# Side-chain swaps in a minibinder for an FHA domain-containing protein

The target is an FHA domain-containing protein from Bacillota.

Target sequence: MNLDDLESVITKFWEGIFRKGKRPIQPVEMARALVREMIVQRRVSVSRVYVPNIFEVSLSENDFQTSAPLHGALCEELAVYVKNKAREKEYTLIGRPTVSFIEDGSLELGDITIKSSFSAELPLEEQSEHIFREEPSDNTMIFDKKETQAVASGRSYRIAVVSGPDQGKSIFVQSNESYYIGRKSTNHLALTDINASREHVRLEKNGDLLQLIDMDSKNGTFVDGIRIEHYDLNIGDEFMIGENLFRVEGS

Starting minibinder: MSIEEIKRRQEERRNQRQFFRLGRRFRRKNGFAAFLYLYSQFQEVKRFAGLEAMAEFLELLEELLQ

The predicted pose of the binder on its target:
């Protein structure tokens, strides 16, 4: 079957999940509604497709109150979801995506309404003389501290292939250094899977921190089904390269 | 951790293993791009919809392999 046929089947699956009786709004319904709003509100220019980056999710009183303890985590998770979907579709986000929840007493249980906006003016073909004051510095300069190193012996890890063509292979990550995974025989973990790049990822260990970094691979690196460029791994996490599923274990 | 949480995690891992078993068959028939899409959707089901939905997704995948 082609990809369009598969997408249709999967859409019907999700519709079936949604129709299983009246119930509180579920996170998957929020995620799909956000992507729909992003697509609907896209603005096409000569060279790029721009999408909104600010999303306000209105929930019924009951759904809002029930989910309230989780709003922080959900907002972060949904923002990452939107960012990754925009990347998949090659859409341009004008700024960092943000998701917020609003209580709306006019909504019934399970209902959702989304409003979206752009955090800055779009740089369309010189249609306007407007200059965004916040666009580049506001979104690029919010950073967490990235590596000030403290070279300390930290937790050791075992990275194991738990499923796929290379199942059973593993490496120990004990020293604070870089470890490479890919098809090239000189990698610390050499893969036979033709869907992996020759140098696919590297693992950077710095004390207790273990970072997974995609090396501009052809097919991508996936955590929980989401394509990533960088990801901070924890024990128990899994990631996929090609058809191989890897698991992070403590040693 | 409760006995119920242990059983839930065990069933989740079992569903994940079943996905990769069926998914490799699906990949051989339909190609790698279709497999990646299927994997991303299965992970969304795991993340957002839970164990019953995972089992339903696996049933769908079995049907697609018929």

All structures and outcomes here come from a computational model and have not been checked by experiment.

## 1. N30Y

The N30Y mutant is predicted to bind better than the starting design and becomes the baseline. In the binder's first helix, Asn30 hydrogen-bonds to the backbone of target Met1, whereas Tyr30 packs against that residue. Nearby, binder Phe35 and Leu38 gain contacts, while Phe26 and Glu44 lose some. The broader nonpolar contact probably outweighs the lost polar bonds.

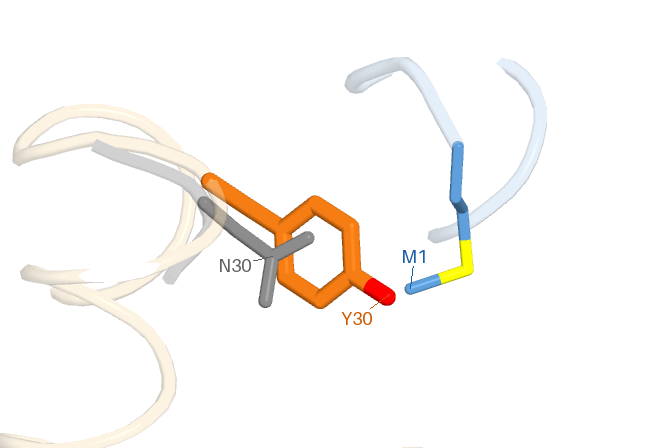
N30Y beside target Met1, with the old side chain in gray, the new one in orange and target residues in blue. Here and below, any dashes link polar atoms that lie close in one sampled model; the discussion ignores those that don't recur across predictions.

## 2. Y37K/Q41L/V45G/L64M

This mutant comes out far behind in the prediction. The model cannot place it reliably, so its contacts are unknown. In the baseline, the binder's Tyr37, Gln41, Val45 and Leu64 all rest on a largely hydrophobic target helix spanning Leu3 to Trp14. Introducing a charge and removing a side chain there could both be costly, but no single swap can be blamed.

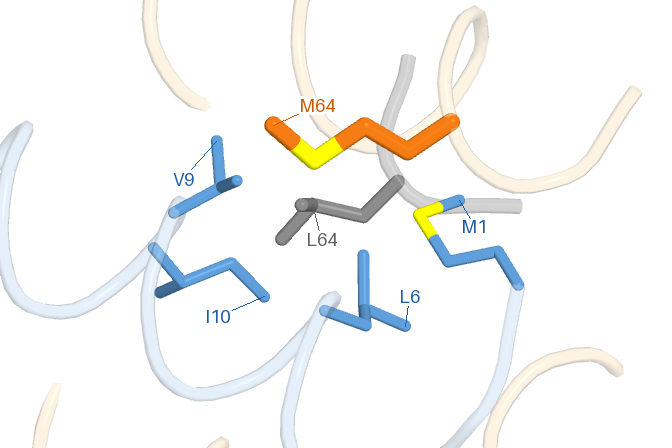
L64M with target Met1, Leu6, Val9 and Ile10.

## 3. Q41Y

Q41Y is much less likely to bind, by the model. Gln41, in the binder's second helix, lies against target Ile10 and hydrogen-bonds to Trp14. With tyrosine, no dependable arrangement of the complex emerges. A rigid ring may be too bulky here and unable to reproduce glutamine's bond.

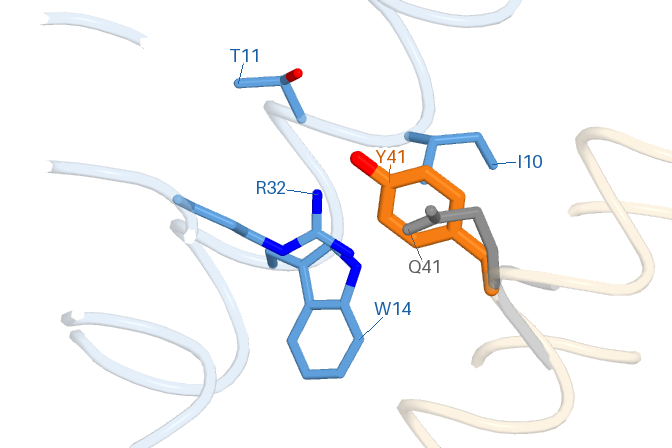
Q41Y laid onto the earlier design's pose, with target Ile10, Thr11, Trp14 and Arg32.

## 4. Y37F

Y37F comes out about level in the prediction, and the baseline stays. Either ring at binder position 37 packs against target Leu3, Leu6, Glu7 and Ile10. This suggests that the ring does the work and the hydroxyl is dispensable.

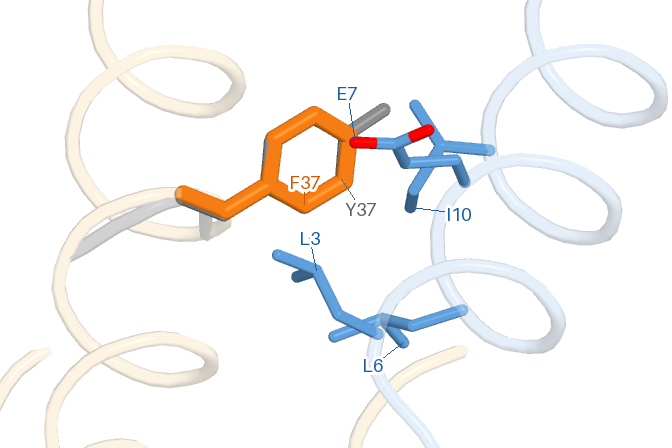
Y37F with target Leu3, Leu6, Glu7 and Ile10.

## 5. F35H/Y39W/E44L/F48Y

These second-helix swaps make a far poorer predicted binder. The more polar His35 gives up Phe35's packing on target Met240 and Glu243, and Trp39 keeps Met240 but trades Gly225 for Leu245. Leu44 and Tyr48 retain their predecessors' partners, target Trp14 and Val28. Binder Arg47 also loses its hydrogen bond to the backbone of target Asp224. The lost packing at position 35 is one plausible cause among several.

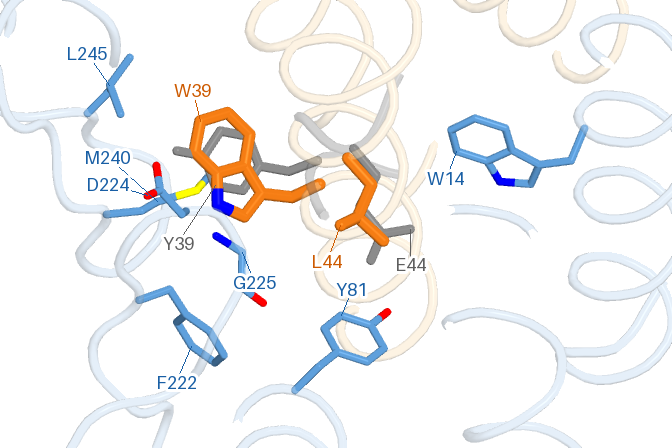
Y39W and E44L with target residues including Trp14, Gly225, Met240 and Leu245.

## 6. F57M

F57M leaves predicted binding essentially unchanged and is not kept. In the binder's third helix, Phe57 touches target Ile10 and Phe13, while Met57 holds only Phe13. A flexible nonpolar side chain apparently serves about as well as the ring.

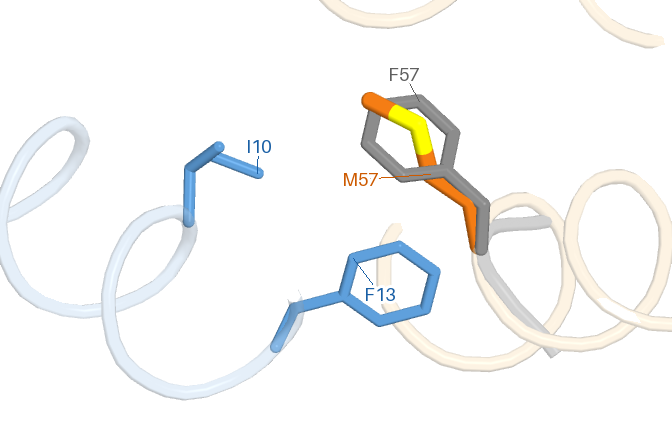
F57M with target Ile10 and Phe13.

## 7. E44R

E44R is predicted to destabilize the complex. Binder residue 44 lies against target Trp14 with either charge, but Arg47 loses its bond to the target's Asp224 backbone. The new arginine sits about one helical turn from Arg47, so repulsion between them might be responsible.

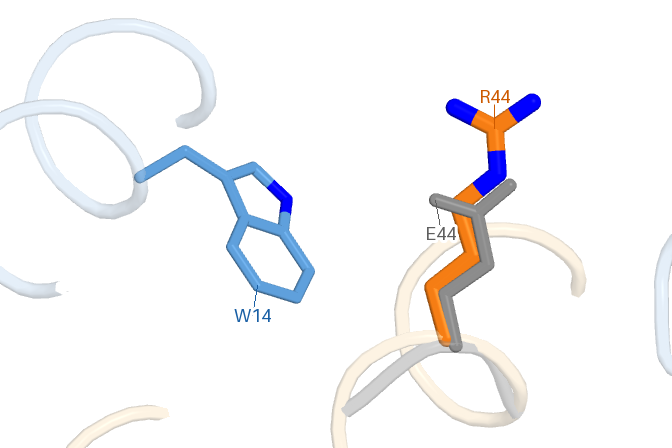
E44R with target Trp14, the old binder laid onto the new pose.

## 8. F26P/Y37F/Q43Y/L60D

The mutant falls behind the baseline in the prediction. Binder Phe37 and Tyr43 keep the existing contacts, and Pro26 loses what was only a marginal one. Leu60 packs on target Val9 and Phe13, but Asp60 merely grazes Phe13. Y37F was neutral alone, so suspicion falls on the other swaps, particularly a carboxylate facing a hydrophobic surface and a proline within a helix.

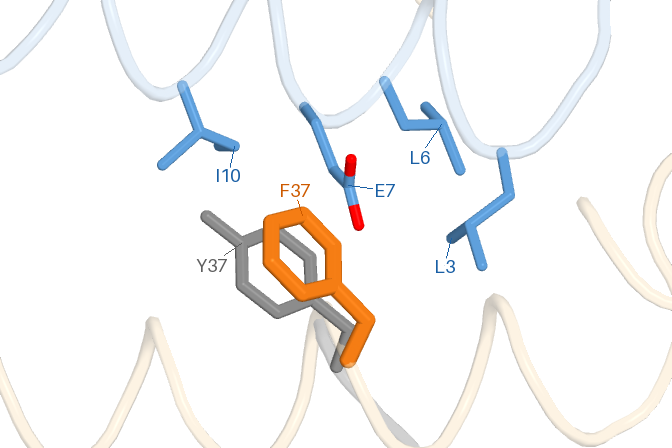
Y37F in this mutant, with target Leu3, Leu6, Glu7 and Ile10.

## 9. Q43L

Q43L is predicted to bind worse. Binder Gln43 lies along a target loop at Asp224 and Gly225, whereas Leu43 reaches only Asp224. Despite some gains elsewhere, hydrogen bonds from binder Gln16 to target Glu238 and from binder Arg47 to target Asp224 disappear. The shorter, branched leucine may fit this loop poorly.

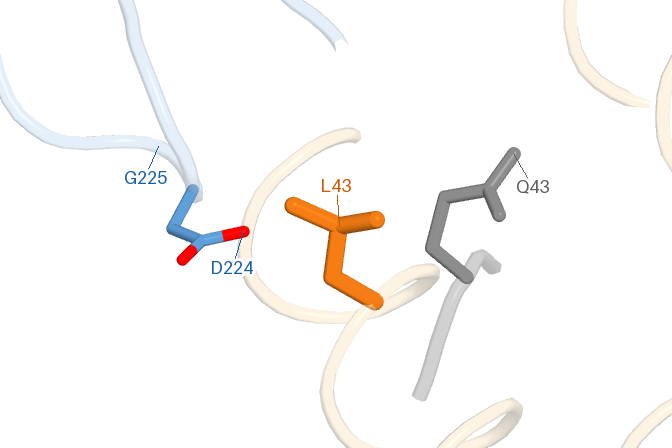
Q43L with target Asp224 and Gly225.

## 10. Y30W/F32V/Y39L/L60F

This combination is far less likely to bind, by the model, which finds no trustworthy placement for it. It removes the binder's Phe32 ring from target Asn195, Asn219, Gly242 and Glu243, and its Tyr39 ring from Gly225 and Met240. It also enlarges the residues facing target Met1 and Val9/Phe13. Lost packing and crowding are both possible explanations.

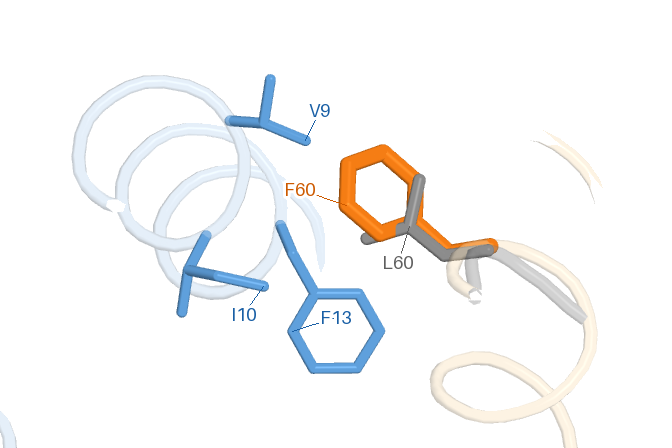
L60F laid onto the earlier design's pose, with target Val9, Ile10 and Phe13.

## 11. Q43M

Q43M comes out ahead in the prediction and joins N30Y in the baseline. Like glutamine, binder Met43 contacts both Asp224 and Gly225 of the target, so the contacts alone do not explain the gain. Since leucine fared worse, hydrophobicity is not enough. Methionine may combine a less polar tip with the reach and flexibility to follow the loop.

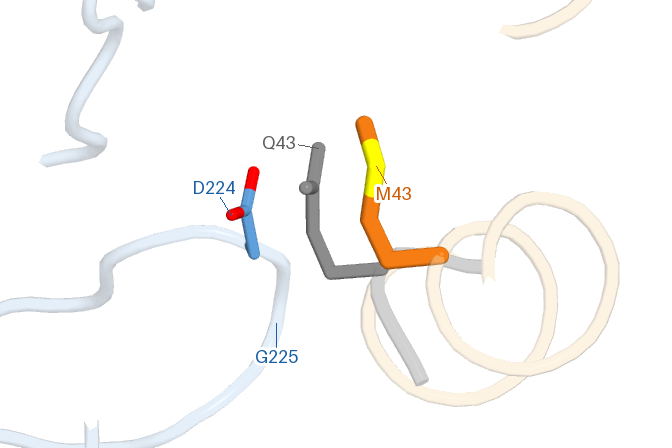
Q43M with target Asp224 and Gly225.

## 12. F26Y/F32Y/A34S/S40D

These swaps yield a poorer predicted binder. Binder Tyr32 adds a hydrogen bond to the backbone of target Gly242 but loses Glu243. Tyr26 and Asp40 lose already faint contacts, and Ser34 remains marginal. The whole binder shifts, separating its Gln16 from target Glu238 and its Phe20 from Leu245, though both find other partners. Asp40 may be unwelcome near the loop carrying target Asp224, but its effect is not isolated.

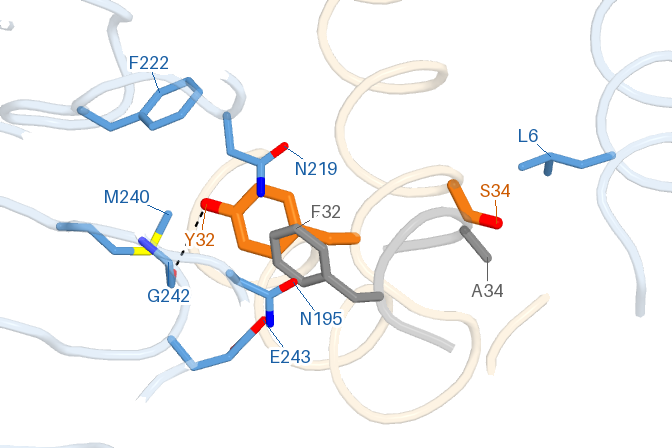
F32Y and A34S with target residues including Leu6, Asn195, Asn219, Gly242 and Glu243.

## 13. F32D/F35M/L36K/L64Y

The mutant is predicted to bind far worse, and its position on the target is uncertain. Charges replace binder Phe32, which sits among target loops, and Leu36, which packs on target Phe222. The residues facing target Met240 and Val9 change too. Charging formerly hydrophobic contact points is a likely, though unproven, cause.

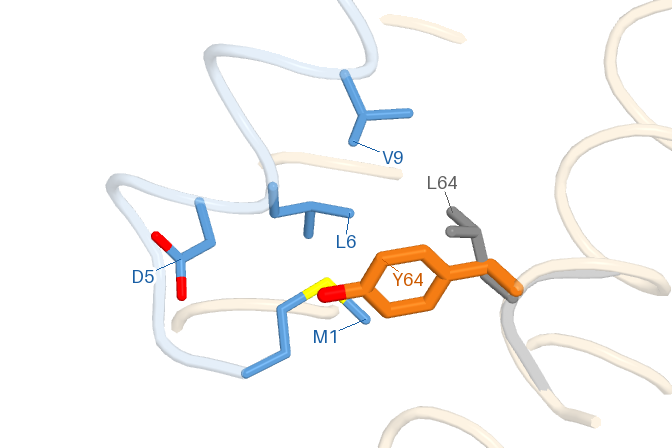
L64Y laid onto the earlier design's pose, with target Met1, Asp5, Leu6 and Val9.

## 14. A49E

A49E is predicted to destabilize the complex severely. Binder Ala49 only brushes target Trp14, and Glu49 makes no lasting contact. Binder Phe57 loses target Ile10, but that loss was tolerated in F57M. The contacts do not account for so large an effect; a bigger, charged residue might disturb the binder's own packing.

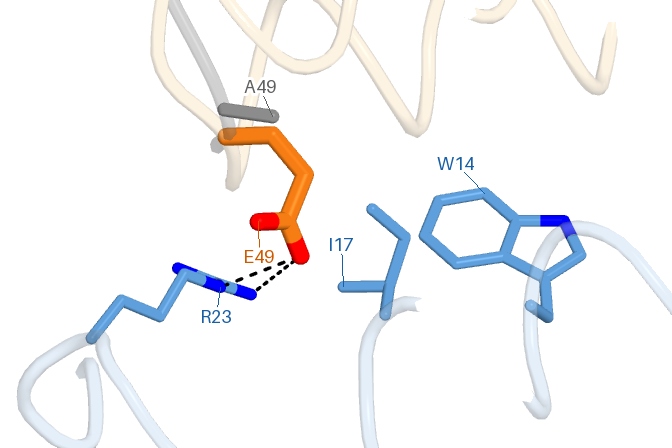
A49E with target Trp14, Ile17 and Arg23.

## 15. Q16G

Q16G is less likely to bind, by the model. Gln16, in the binder's first helix, hydrogen-bonds to Glu238 on a target strand, and glycine has no side chain to do so. Glycine also tends to loosen helices, so both effects may contribute.

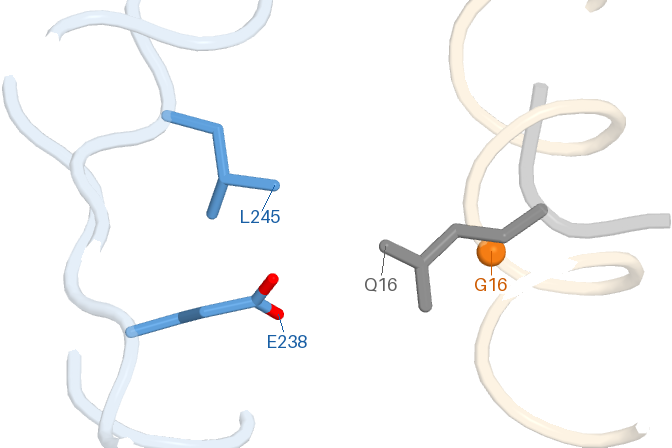
Q16G with target Glu238 and Leu245.

## 16. A33M

A33M comes out behind in the prediction. Both alanine and methionine at this binder position make only glancing contact with target Leu3, so the added bulk buys no packing. Binder Ser40 gains a hydrogen bond to the backbone of target Gly225, which leaves the decline unexplained.

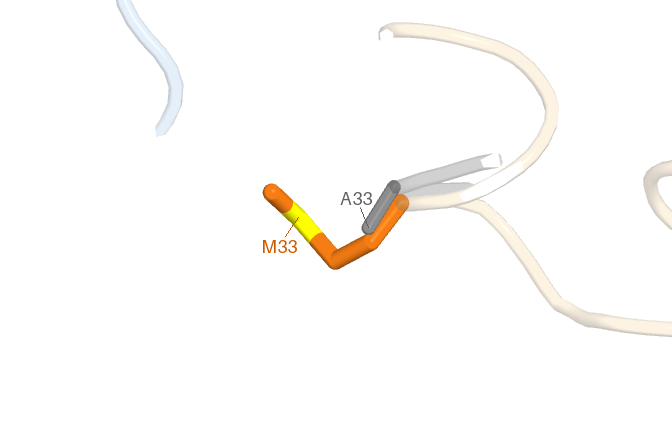
A33M, with no target residue close enough to be drawn.

## 17. F57Y

F57Y is predicted to bind worse. Binder Tyr57 keeps phenylalanine's contacts with target Ile10 and Phe13. Because methionine was tolerated here, the likely problem is a polar hydroxyl in nonpolar surroundings.

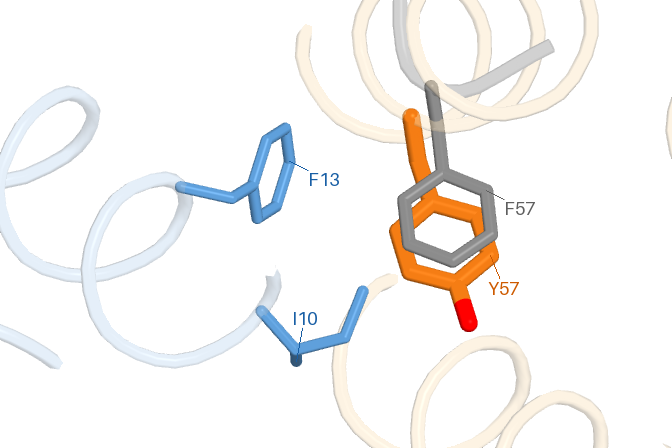
F57Y with target Ile10 and Phe13.

## 18. F32Y/Y37F/S40K/F48N

This mutant is a better predicted binder, and all four swaps are carried forward. Binder Tyr32 hydrogen-bonds to the target's Gly242 backbone, this time keeping all of Phe32's packing. Lys40 reaches target Phe222, whereas Ser40 only skimmed Gly225. Phe37 preserves its contacts, and position 48 has no stable partner before or after. The new bond and lysine's long aliphatic stem may both help, but F32Y also appeared in a losing mutant, and neither swap was tested alone.

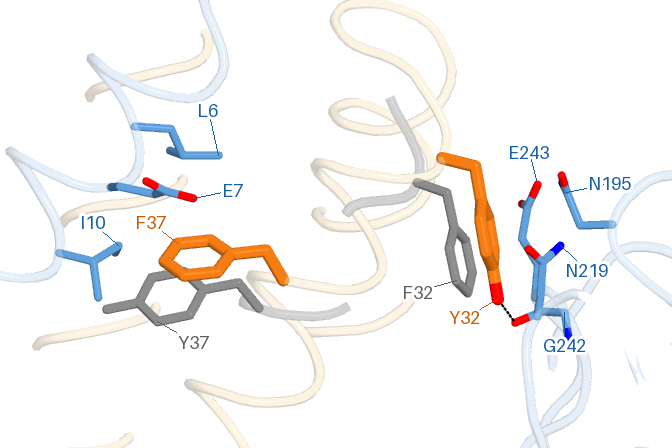
F32Y and Y37F with target Leu6, Glu7, Ile10, Asn195, Asn219, Gly242 and Glu243.

## The final design

The best design overall carries N30Y/F32Y/Y37F/S40K/Q43M/F48N. It is predicted to bind far better than the starting design, and the model is confident of its interface.

Final sequence: MSIEEIKRRQEERRNQRQFFRLGRRFRRKYGYAAFLFLYKQFMEVKRNAGLEAMAEFLELLEELLQ

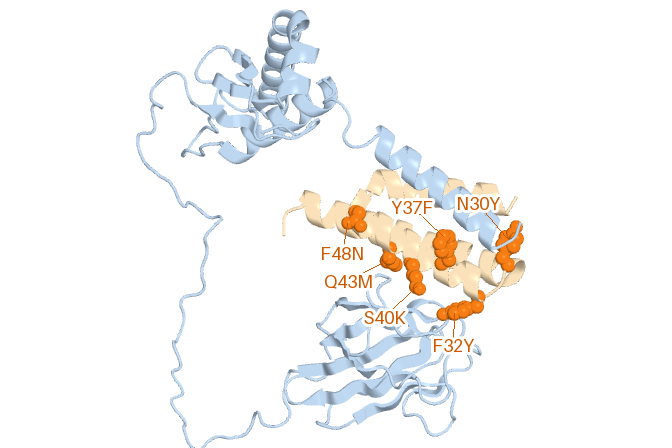
The final complex, with the target in pale blue, the binder in pale orange and side chains that differ from the start as orange spheres.

## What this target wants from a binder

Along the target's Met1 to Trp14 stretch, the predictions favor mostly nonpolar cover. The binder supplies tyrosine at 30, either phenylalanine or tyrosine at 37, phenylalanine or methionine at 57, and aliphatic residues at 38, 45, 60 and 64. Gln41 adds a hydrogen bond to target Trp14.

On the target's strands and loops around Phe222, Met240 and Glu243, the favored design places rings at binder positions 20, 32, 35 and 39, leucine at 36, and long, flexible chains at Lys40 and Met43. Polar links complete this surface: binder Gln16 to target Glu238, Arg24 to Ser163, Arg27 to Glu243, Lys46 and Arg47 to Asp224, and the tyrosines at 32 and 39 to the Gly242 and Gly225 backbones. Many of these positions were never varied alone, so their preferences are less certain.

The predictions disfavor tyrosine at binder positions 41 and 57, leucine at 43, arginine at 44, glycine at 16, methionine at 33 and glutamate at 49. More tentatively, they argue against putting charges in place of the hydrophobic residues at 32, 36, 37 and 60.